The surface this binder covers is mostly helical: a stretch of hydrophobic and aromatic side chains, with an arginine along one edge and a polar patch to the side. It belongs to a MarR family transcriptional regulator from Actinomycetes, and the binder is a 65-residue, three-helix miniprotein. Every structure and binding outcome here is a computer prediction, with no assay behind it.

Target sequence: MTDDRPDLAAMLYPLMRVLIAAETPILAAHDVSMWGYAVLTALDETPVRTQAALAAAIGADKSRIIGTLDELQAAELIERTPDPDDRRVRLLSITAKGRRVRRAVRKGIRAYEDELLSSVPAADRAGFLRSLRALSGR

Starting binder: GLSEDELFDFLEEIYVFLKKRGFSDDEIKKIMKKIVPDEVVDKIFDEISFLYYPFRPYLESKYKQ

Co-folded model of the target and the binder:
């Protein structure tokens, strides 16, 4: 087989499908949607964000982000308040309960990911993770 | 019928096509439910929509007419 490498997106896409499919039952067990978990993750990393910045960061369209934020606020996982300097802007933050839920979901996801990584030769695992961080800027 | 992967690809192609034309996620979900059972759509819609923006150039190329 000639190793004429596919585009990186073509190589990464199947992996992302596998990861997301495994996350779905974990998220359901905690009554948090996939988009809700993305919001909680973004707010745990940057505790205060505008709604517009958050929508852009996670790739949600307007109707998706509004519905997701309503669900998270009703579950007391986030707080949102108007920006005192611009009434059209909502400031978002994760609550202590939101951090606990996010942490519990992350624990379940990490358990699956550890199992998936066990199929990679042990010598390659750290290098793989380092490369992902370097390429993603994280 | 279709395998789970074939069904995913089928609905993903519809999603990409309609998203390029400005349809909202709610509108696309409603259209999909006219084509396949509600349970199928409810099971996989979030997976499709969540993958769209990170892989938009790839997916739009994959499903080019």

At the outset, the binder's helix 3 lies across the target's Tyr13, Met16, Ile20, Met34 and Trp35. Helix 1 faces target Arg17, and helix 2 reaches target Asp61 and Arg64. Each round mutates the incumbent, the best binder so far.

Q: Is F8W/E12V/D25E/E47N likely to make the binder stickier toward the target?

A: No, binding is likely about unchanged, so the starting design stays. In helix 1, Trp8 gains a hydrogen bond to target Tyr13 while Val12 gives one up. Glu25 keeps the salt bridge to target Arg64 but leaves Asp61, and Asn47 hydrogen-bonds to target Thr24 as glutamate did. Gains and losses may simply cancel.

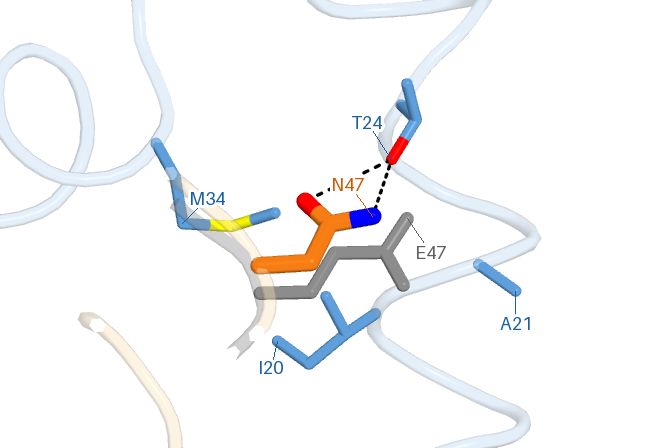
E47N near target Ile20, Ala21, Thr24 and Met34, with the old side chain gray, the new one orange and the target's residues blue. Throughout, dashed lines are the polar contacts of just the one model drawn; some don't hold up in repeat predictions, and the text doesn't count them.

Q: Would the K29E variant bind less well than the incumbent?

A: No, it is predicted to bind better, and K29E carries forward. Lys29, in helix 2, had no lasting contact with the target. Glutamate reverses the charge and forms a salt bridge with target Arg64, which plausibly explains the gain even though binder Asp25 loses its own bridge to that arginine.

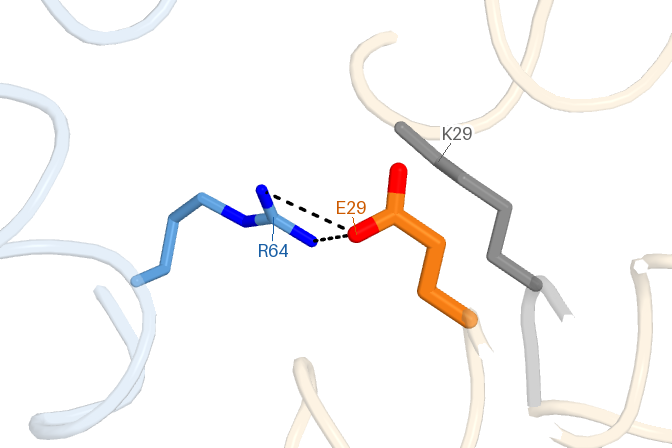
K29E beside target Arg64.

Q: Does L51A undermine what the incumbent does well?

A: Yes, predicted binding falls sharply. Leu51, in helix 3, nestles among target Tyr13, Met16, Arg17 and Ile20, whereas alanine only grazes Tyr13 and Ile20. The smaller side chain probably leaves a hollow in the hydrophobic center of the interface.

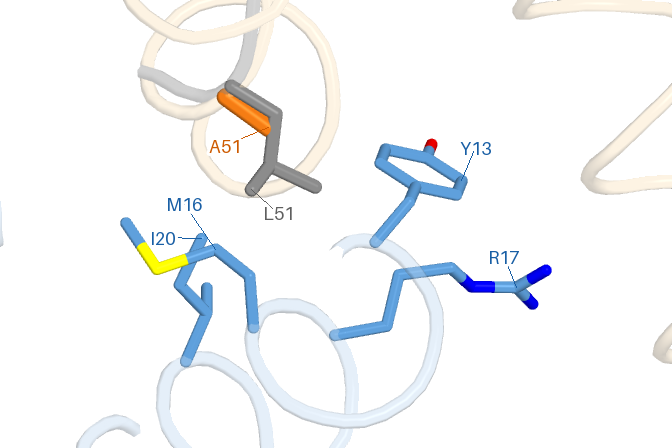
L51A among target Tyr13, Met16, Arg17 and Ile20.

Q: Is F50V/Y53H likely to tighten the binder's grip?

A: No, the predicted result is far worse, and the model cannot place the binder reliably. In the incumbent's helix 3, Phe50 rests against target Ile20, Met34 and Trp35, and Tyr53 against Gly59. Valine may be too short for that site, but its effect cannot be separated from the histidine's.

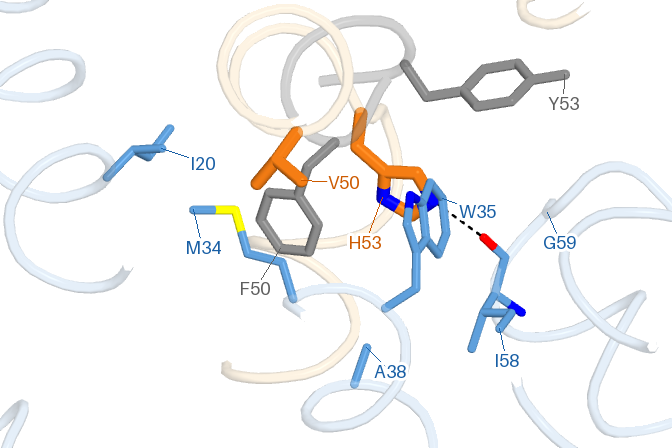
F50V/Y53H with target Ile20, Met34, Trp35, Ala38, Ile58 and Gly59.

Q: Would D5E/K19Y/F50M/L51N bind less well than the incumbent?

A: Yes, far less well by prediction, with no trustworthy bound arrangement. Helix 1 loses the lysine that paired with target Asp61, and a polar asparagine replaces the well-buried Leu51. Given L51A, the asparagine is a reasonable suspect, though four simultaneous mutations leave the cause open.

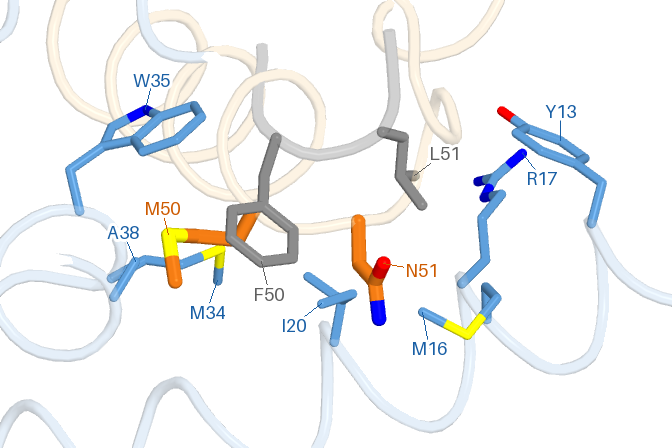
F50M/L51N, laid onto the earlier design's pose, near target Tyr13, Met16, Arg17, Ile20, Met34 and Trp35.

Q: Does K19L/D46W undercut the incumbent?

A: Yes, modelled binding is much weaker. Leu19 cannot make the lysine's salt bridge to target Asp61. In helix 3, Asp46 lay against target Trp35, which the bulkier tryptophan hardly reaches. Binder Asp25 and Asp26 also lose contacts with target Asp61 and Ser63, so either mutation may be unsettling the polar patch.

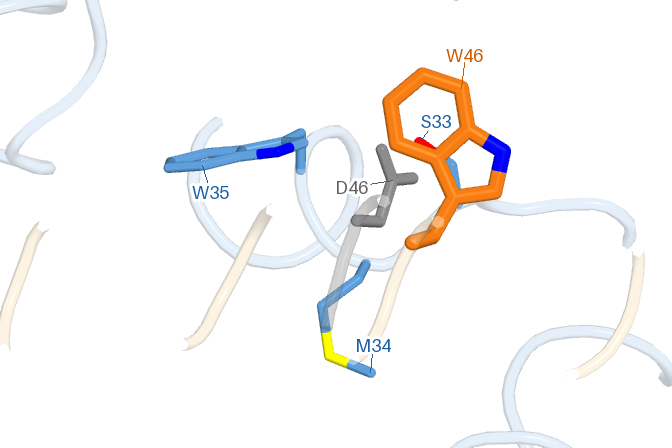
D46W near target Ser33, Met34 and Trp35.

Q: Is F50L/F55Y likely to make the binder stickier?

A: No, it is likely less sticky. Leu50 keeps target Met34 and Trp35 but loses Ile20. Further along helix 3, Tyr55 keeps target Tyr13 and Met16 but loses Leu12. A few contacts appear elsewhere, but they apparently do not make up for thinner hydrophobic packing at these two positions.

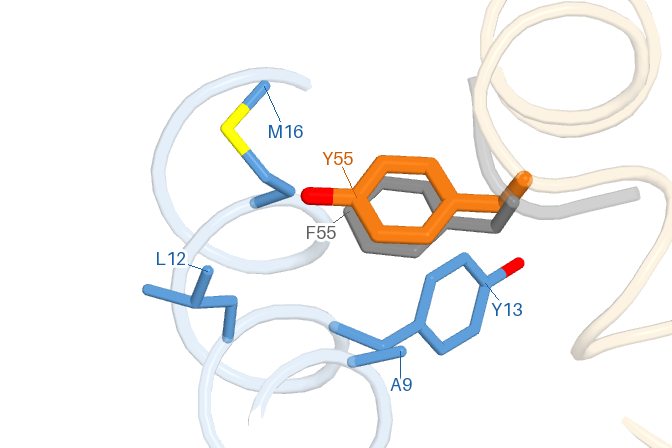
F55Y with target Ala9, Leu12, Tyr13 and Met16.

Q: Would F8Y/S49Y/F50Y/Y58M bind less well than the incumbent?

A: Yes, it is predicted to do far worse, and its position on the target is uncertain. Binder Ser49 had hydrogen-bonded to target Trp35, right beside Phe50. Neighboring tyrosines could crowd that spot, but the mutations facing target Arg17 (position 8) and Ala9, Ala10 and Tyr13 (position 58) may also matter.

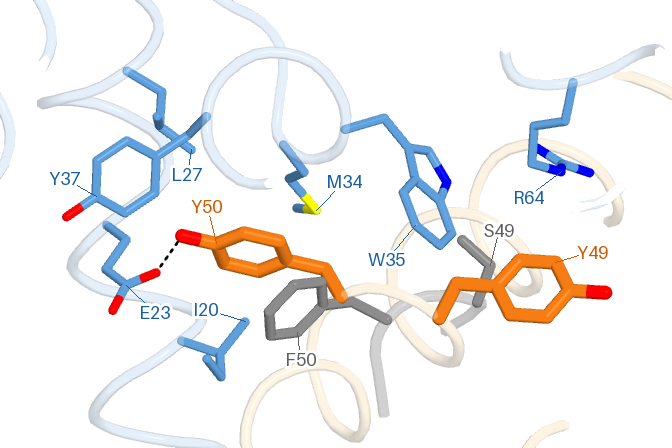
F50Y/S49Y near target Ile20, Met34, Trp35, Tyr37 and Arg64.

Q: Does D26N/F50M undermine the incumbent's hold?

A: No, it builds on it in the prediction, and both mutations carry forward. In helix 2, Asn26 gives up aspartate's salt bridge to target Arg64 but adds a hydrogen bond to the backbone of Ser63. Met50 touches target Ile20, Met34 and Trp35, just as phenylalanine did. Neither can take sole credit, but methionine's acceptance here suggests it was not the main trouble when it came with L51N.

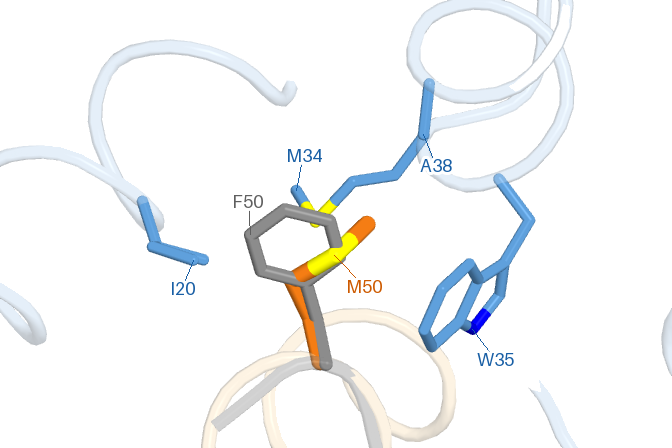
F50M against target Ile20, Met34, Trp35 and Ala38.

Q: Is K43Y/E47Q/Y53A/P54L likely to make the binder stickier?

A: Yes, likely stickier, and all four helix 3 mutations join the incumbent. Tyr43 leans on target Thr24, which lysine only brushed, and Gln47 preserves the hydrogen bond to that threonine. Ala53 meets target Trp35 as well as Gly59. Leu54 reaches target Met16, where proline made no lasting contact. Broader packing and the removal of a proline from a helix are both plausible contributors.

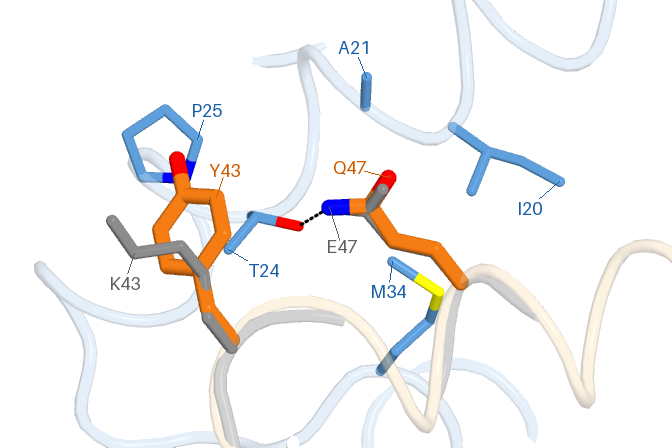
E47Q/K43Y near target Ile20, Ala21, Thr24, Pro25 and Met34.

Q: Would the D46F variant bind less well than the incumbent?

A: Yes, far less well, according to the model. Binder Asp46 now sits against target Met34 and Trp35 and forms a salt bridge with Arg64. Phenylalanine holds none of these, and binder Phe45 slips off Arg64 too. Despite its hydrophobic neighbors, the position seems to suit a small acid.

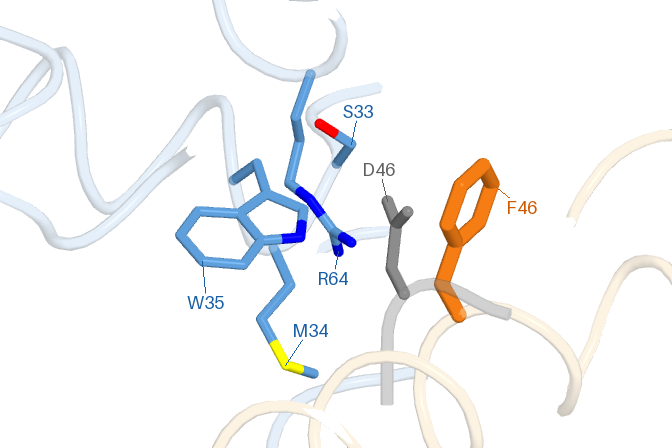
D46F with target Ser33, Met34, Trp35 and Arg64.

Q: Does D25R/Y43L/L59K/K62I erode what the incumbent does well?

A: Yes, predicted binding drops steeply. Arg25 loses aspartate's backbone hydrogen bonds with target Asp61 and Ser63 and puts positive charge next to Arg64. Binder Asn26 and Glu29 lose their partners as well. In helix 3, Leu43 only skims target Thr24, Lys59 still touches Tyr13, and Ile62 sits clear of the target. The disruption of helix 2 looks the likeliest cause.

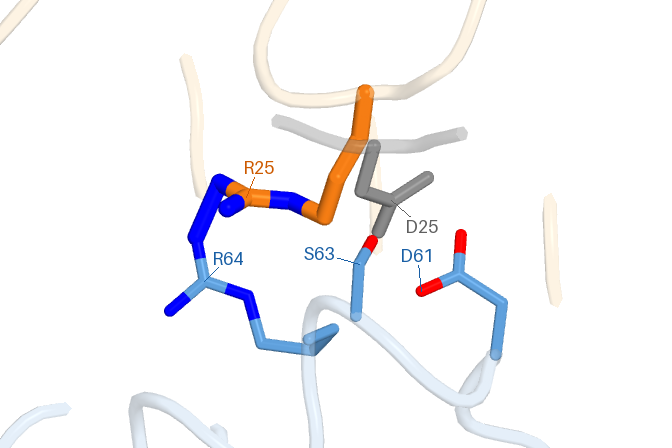
D25R near target Asp61, Ser63 and Arg64.

Q: Is E12W/N26D/D46W/Q47F likely to strengthen binding?

A: No, it is predicted to be far weaker, and no dependable complex emerges. Large aromatics replace side chains that made polar contacts with target Tyr13, Arg64 and Thr24, while position 26 reverts to aspartate. The result fits D46F, although it cannot be pinned on any one mutation.

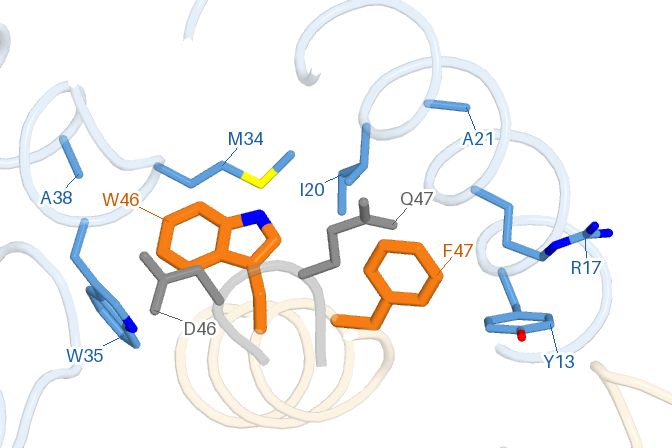
D46W/Q47F near target Tyr13, Arg17, Ile20, Ala21, Met34 and Trp35.

Q: Would Y58W bind less well than the incumbent?

A: No, it is expected to bind about as well, and Tyr58 stays. Late in helix 3, either ring covers target Ala9, Ala10 and Tyr13. The larger one fits but finds no new partner.

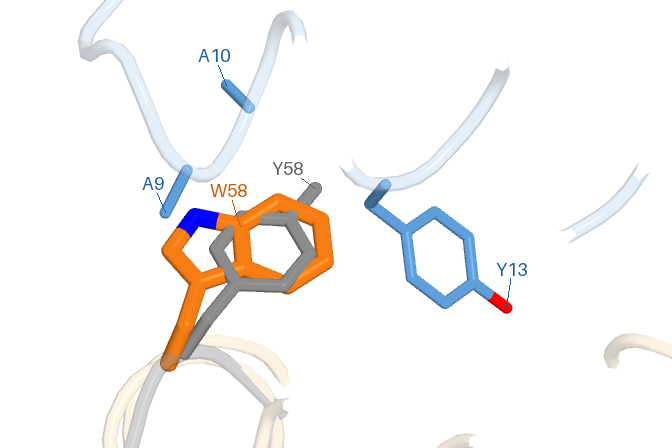
Y58W over target Ala9, Ala10 and Tyr13.

Q: Does Y43T undermine the incumbent?

A: No, it keeps pace in the prediction, without displacing the incumbent. Threonine makes only glancing contact with target Thr24, so the tyrosine's packing there probably contributes little. The earlier helix 3 gain may owe more to the other mutations in that set.

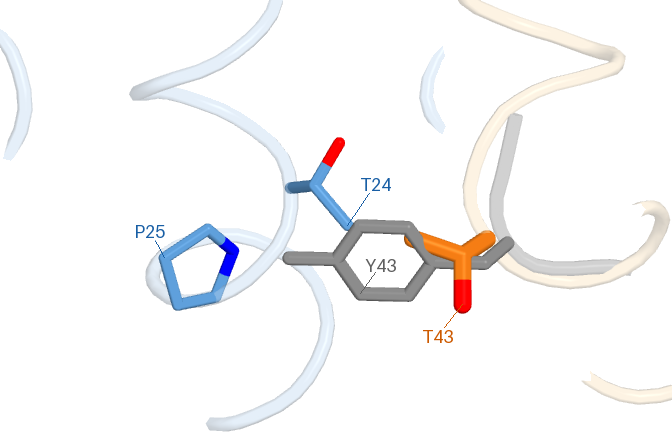
Y43T beside target Thr24 and Pro25.

Q: Is D25R on its own likely to make the binder stickier?

A: No, likely less sticky. Arginine leaves target Asp61 and Ser63, binder Asn26 comes off Ser63, and binder Glu29 loses its bridge to Arg64. Aspartate's closeness to the like-charged Asp61 looks unfavorable, yet it seems to help seat helix 2. The drop is smaller than in the four-mutation round containing D25R, so the other changes there probably added to the damage.

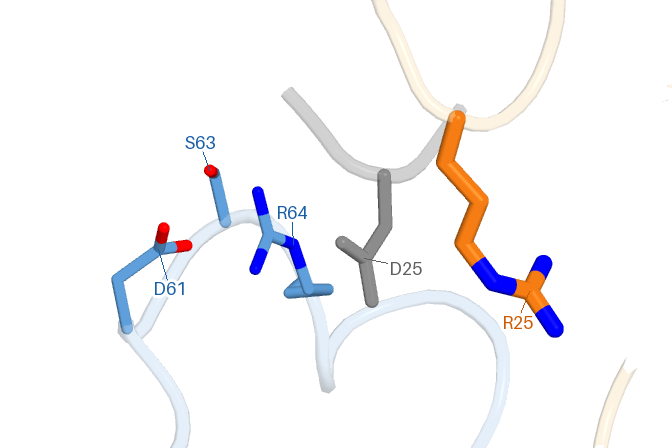
D25R with target Asp61, Ser63 and Arg64.

Q: Would S24T bind less well than the incumbent?

A: No, predicted binding is about the same, and serine stays. In the binder's loop before helix 2, threonine turns a faint touch on target Ser63 into firmer contact, evidently too little to matter.

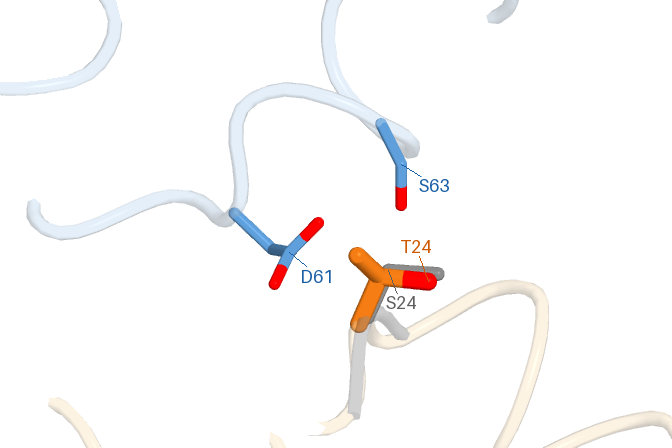
S24T near target Asp61 and Ser63.

Q: Does N26L weaken the incumbent's hold?

A: No, it holds level in the model, and asparagine is retained. Leucine still rests against target Ser63 and keeps the hydrogen bond to it. That bond uses the binder's backbone, which may be why the side chain can change so freely.

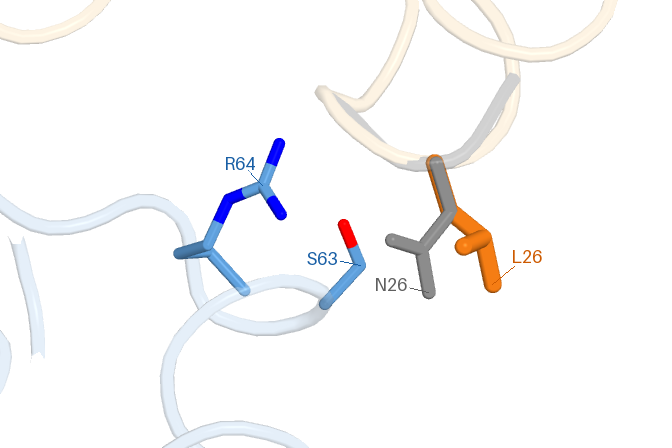
N26L beside target Ser63 and Arg64.

Q: Is D5N/E29D/D46G/L59H likely to make the binder stickier?

A: No, likely far less sticky. Asn5 trades a salt bridge with target Arg17 for hydrogen bonds, while Asp29 and His59 keep their partners, target Arg64 and Tyr13. Gly46 loses the bridge to Arg64 and most of the contact with target Met34 and Trp35. Glycine also tends to destabilize helices, making D46G the leading suspect, though it is not tested alone.

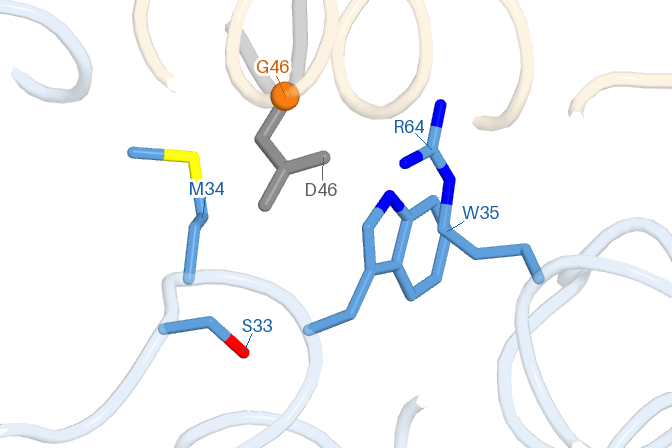
D46G near target Ser33, Met34, Trp35 and Arg64.

The best design overall carries D26N/K29E/K43Y/E47Q/F50M/Y53A/P54L. It is predicted to bind far better than the starting binder, and its interface is modelled with confidence.

Final binder: GLSEDELFDFLEEIYVFLKKRGFSDNEIEKIMKKIVPDEVVDYIFDQISMLYALFRPYLESKYKQ

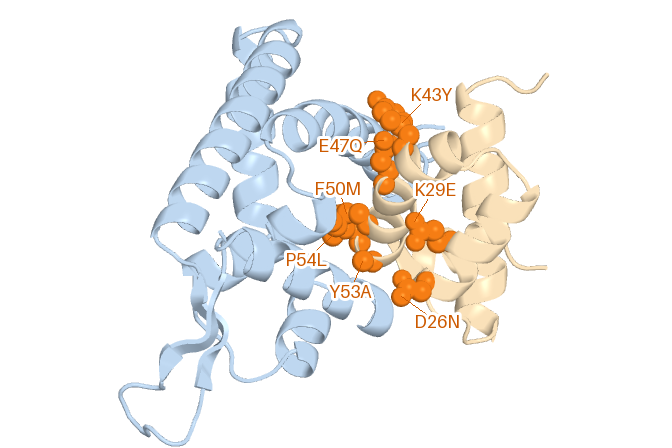
The whole final complex, with the target pale blue, the binder pale orange and the side chains that differ from the start as orange spheres.

For this target, the predictions favor a well-filled hydrophobic face on the binder's helix 3. Leu51, set among target Tyr13, Met16, Arg17 and Ile20, has the clearest support. Around it, they favor methionine or phenylalanine at position 50, spanning target Ile20, Met34 and Trp35, and an aromatic ring at 58. Phe55 and the combination of Gln47, Ala53 and Leu54 complete the face, though none is tested singly.

At the polar patch, the predictions favor acids: binder Glu29 and Asp46 facing target Arg64, and Asp25 beside target Asp61 and Ser63. The best design also keeps its helix 1 salt bridges, from Asp5 and Asp9 to target Arg17 and from Lys19 to target Asp61. Binder positions 24, 26 and 43 appear more forgiving. The changes to avoid, by these predictions, are shrinking Leu51, putting arginine at position 25, and replacing Asp46 with an aromatic or, probably, glycine.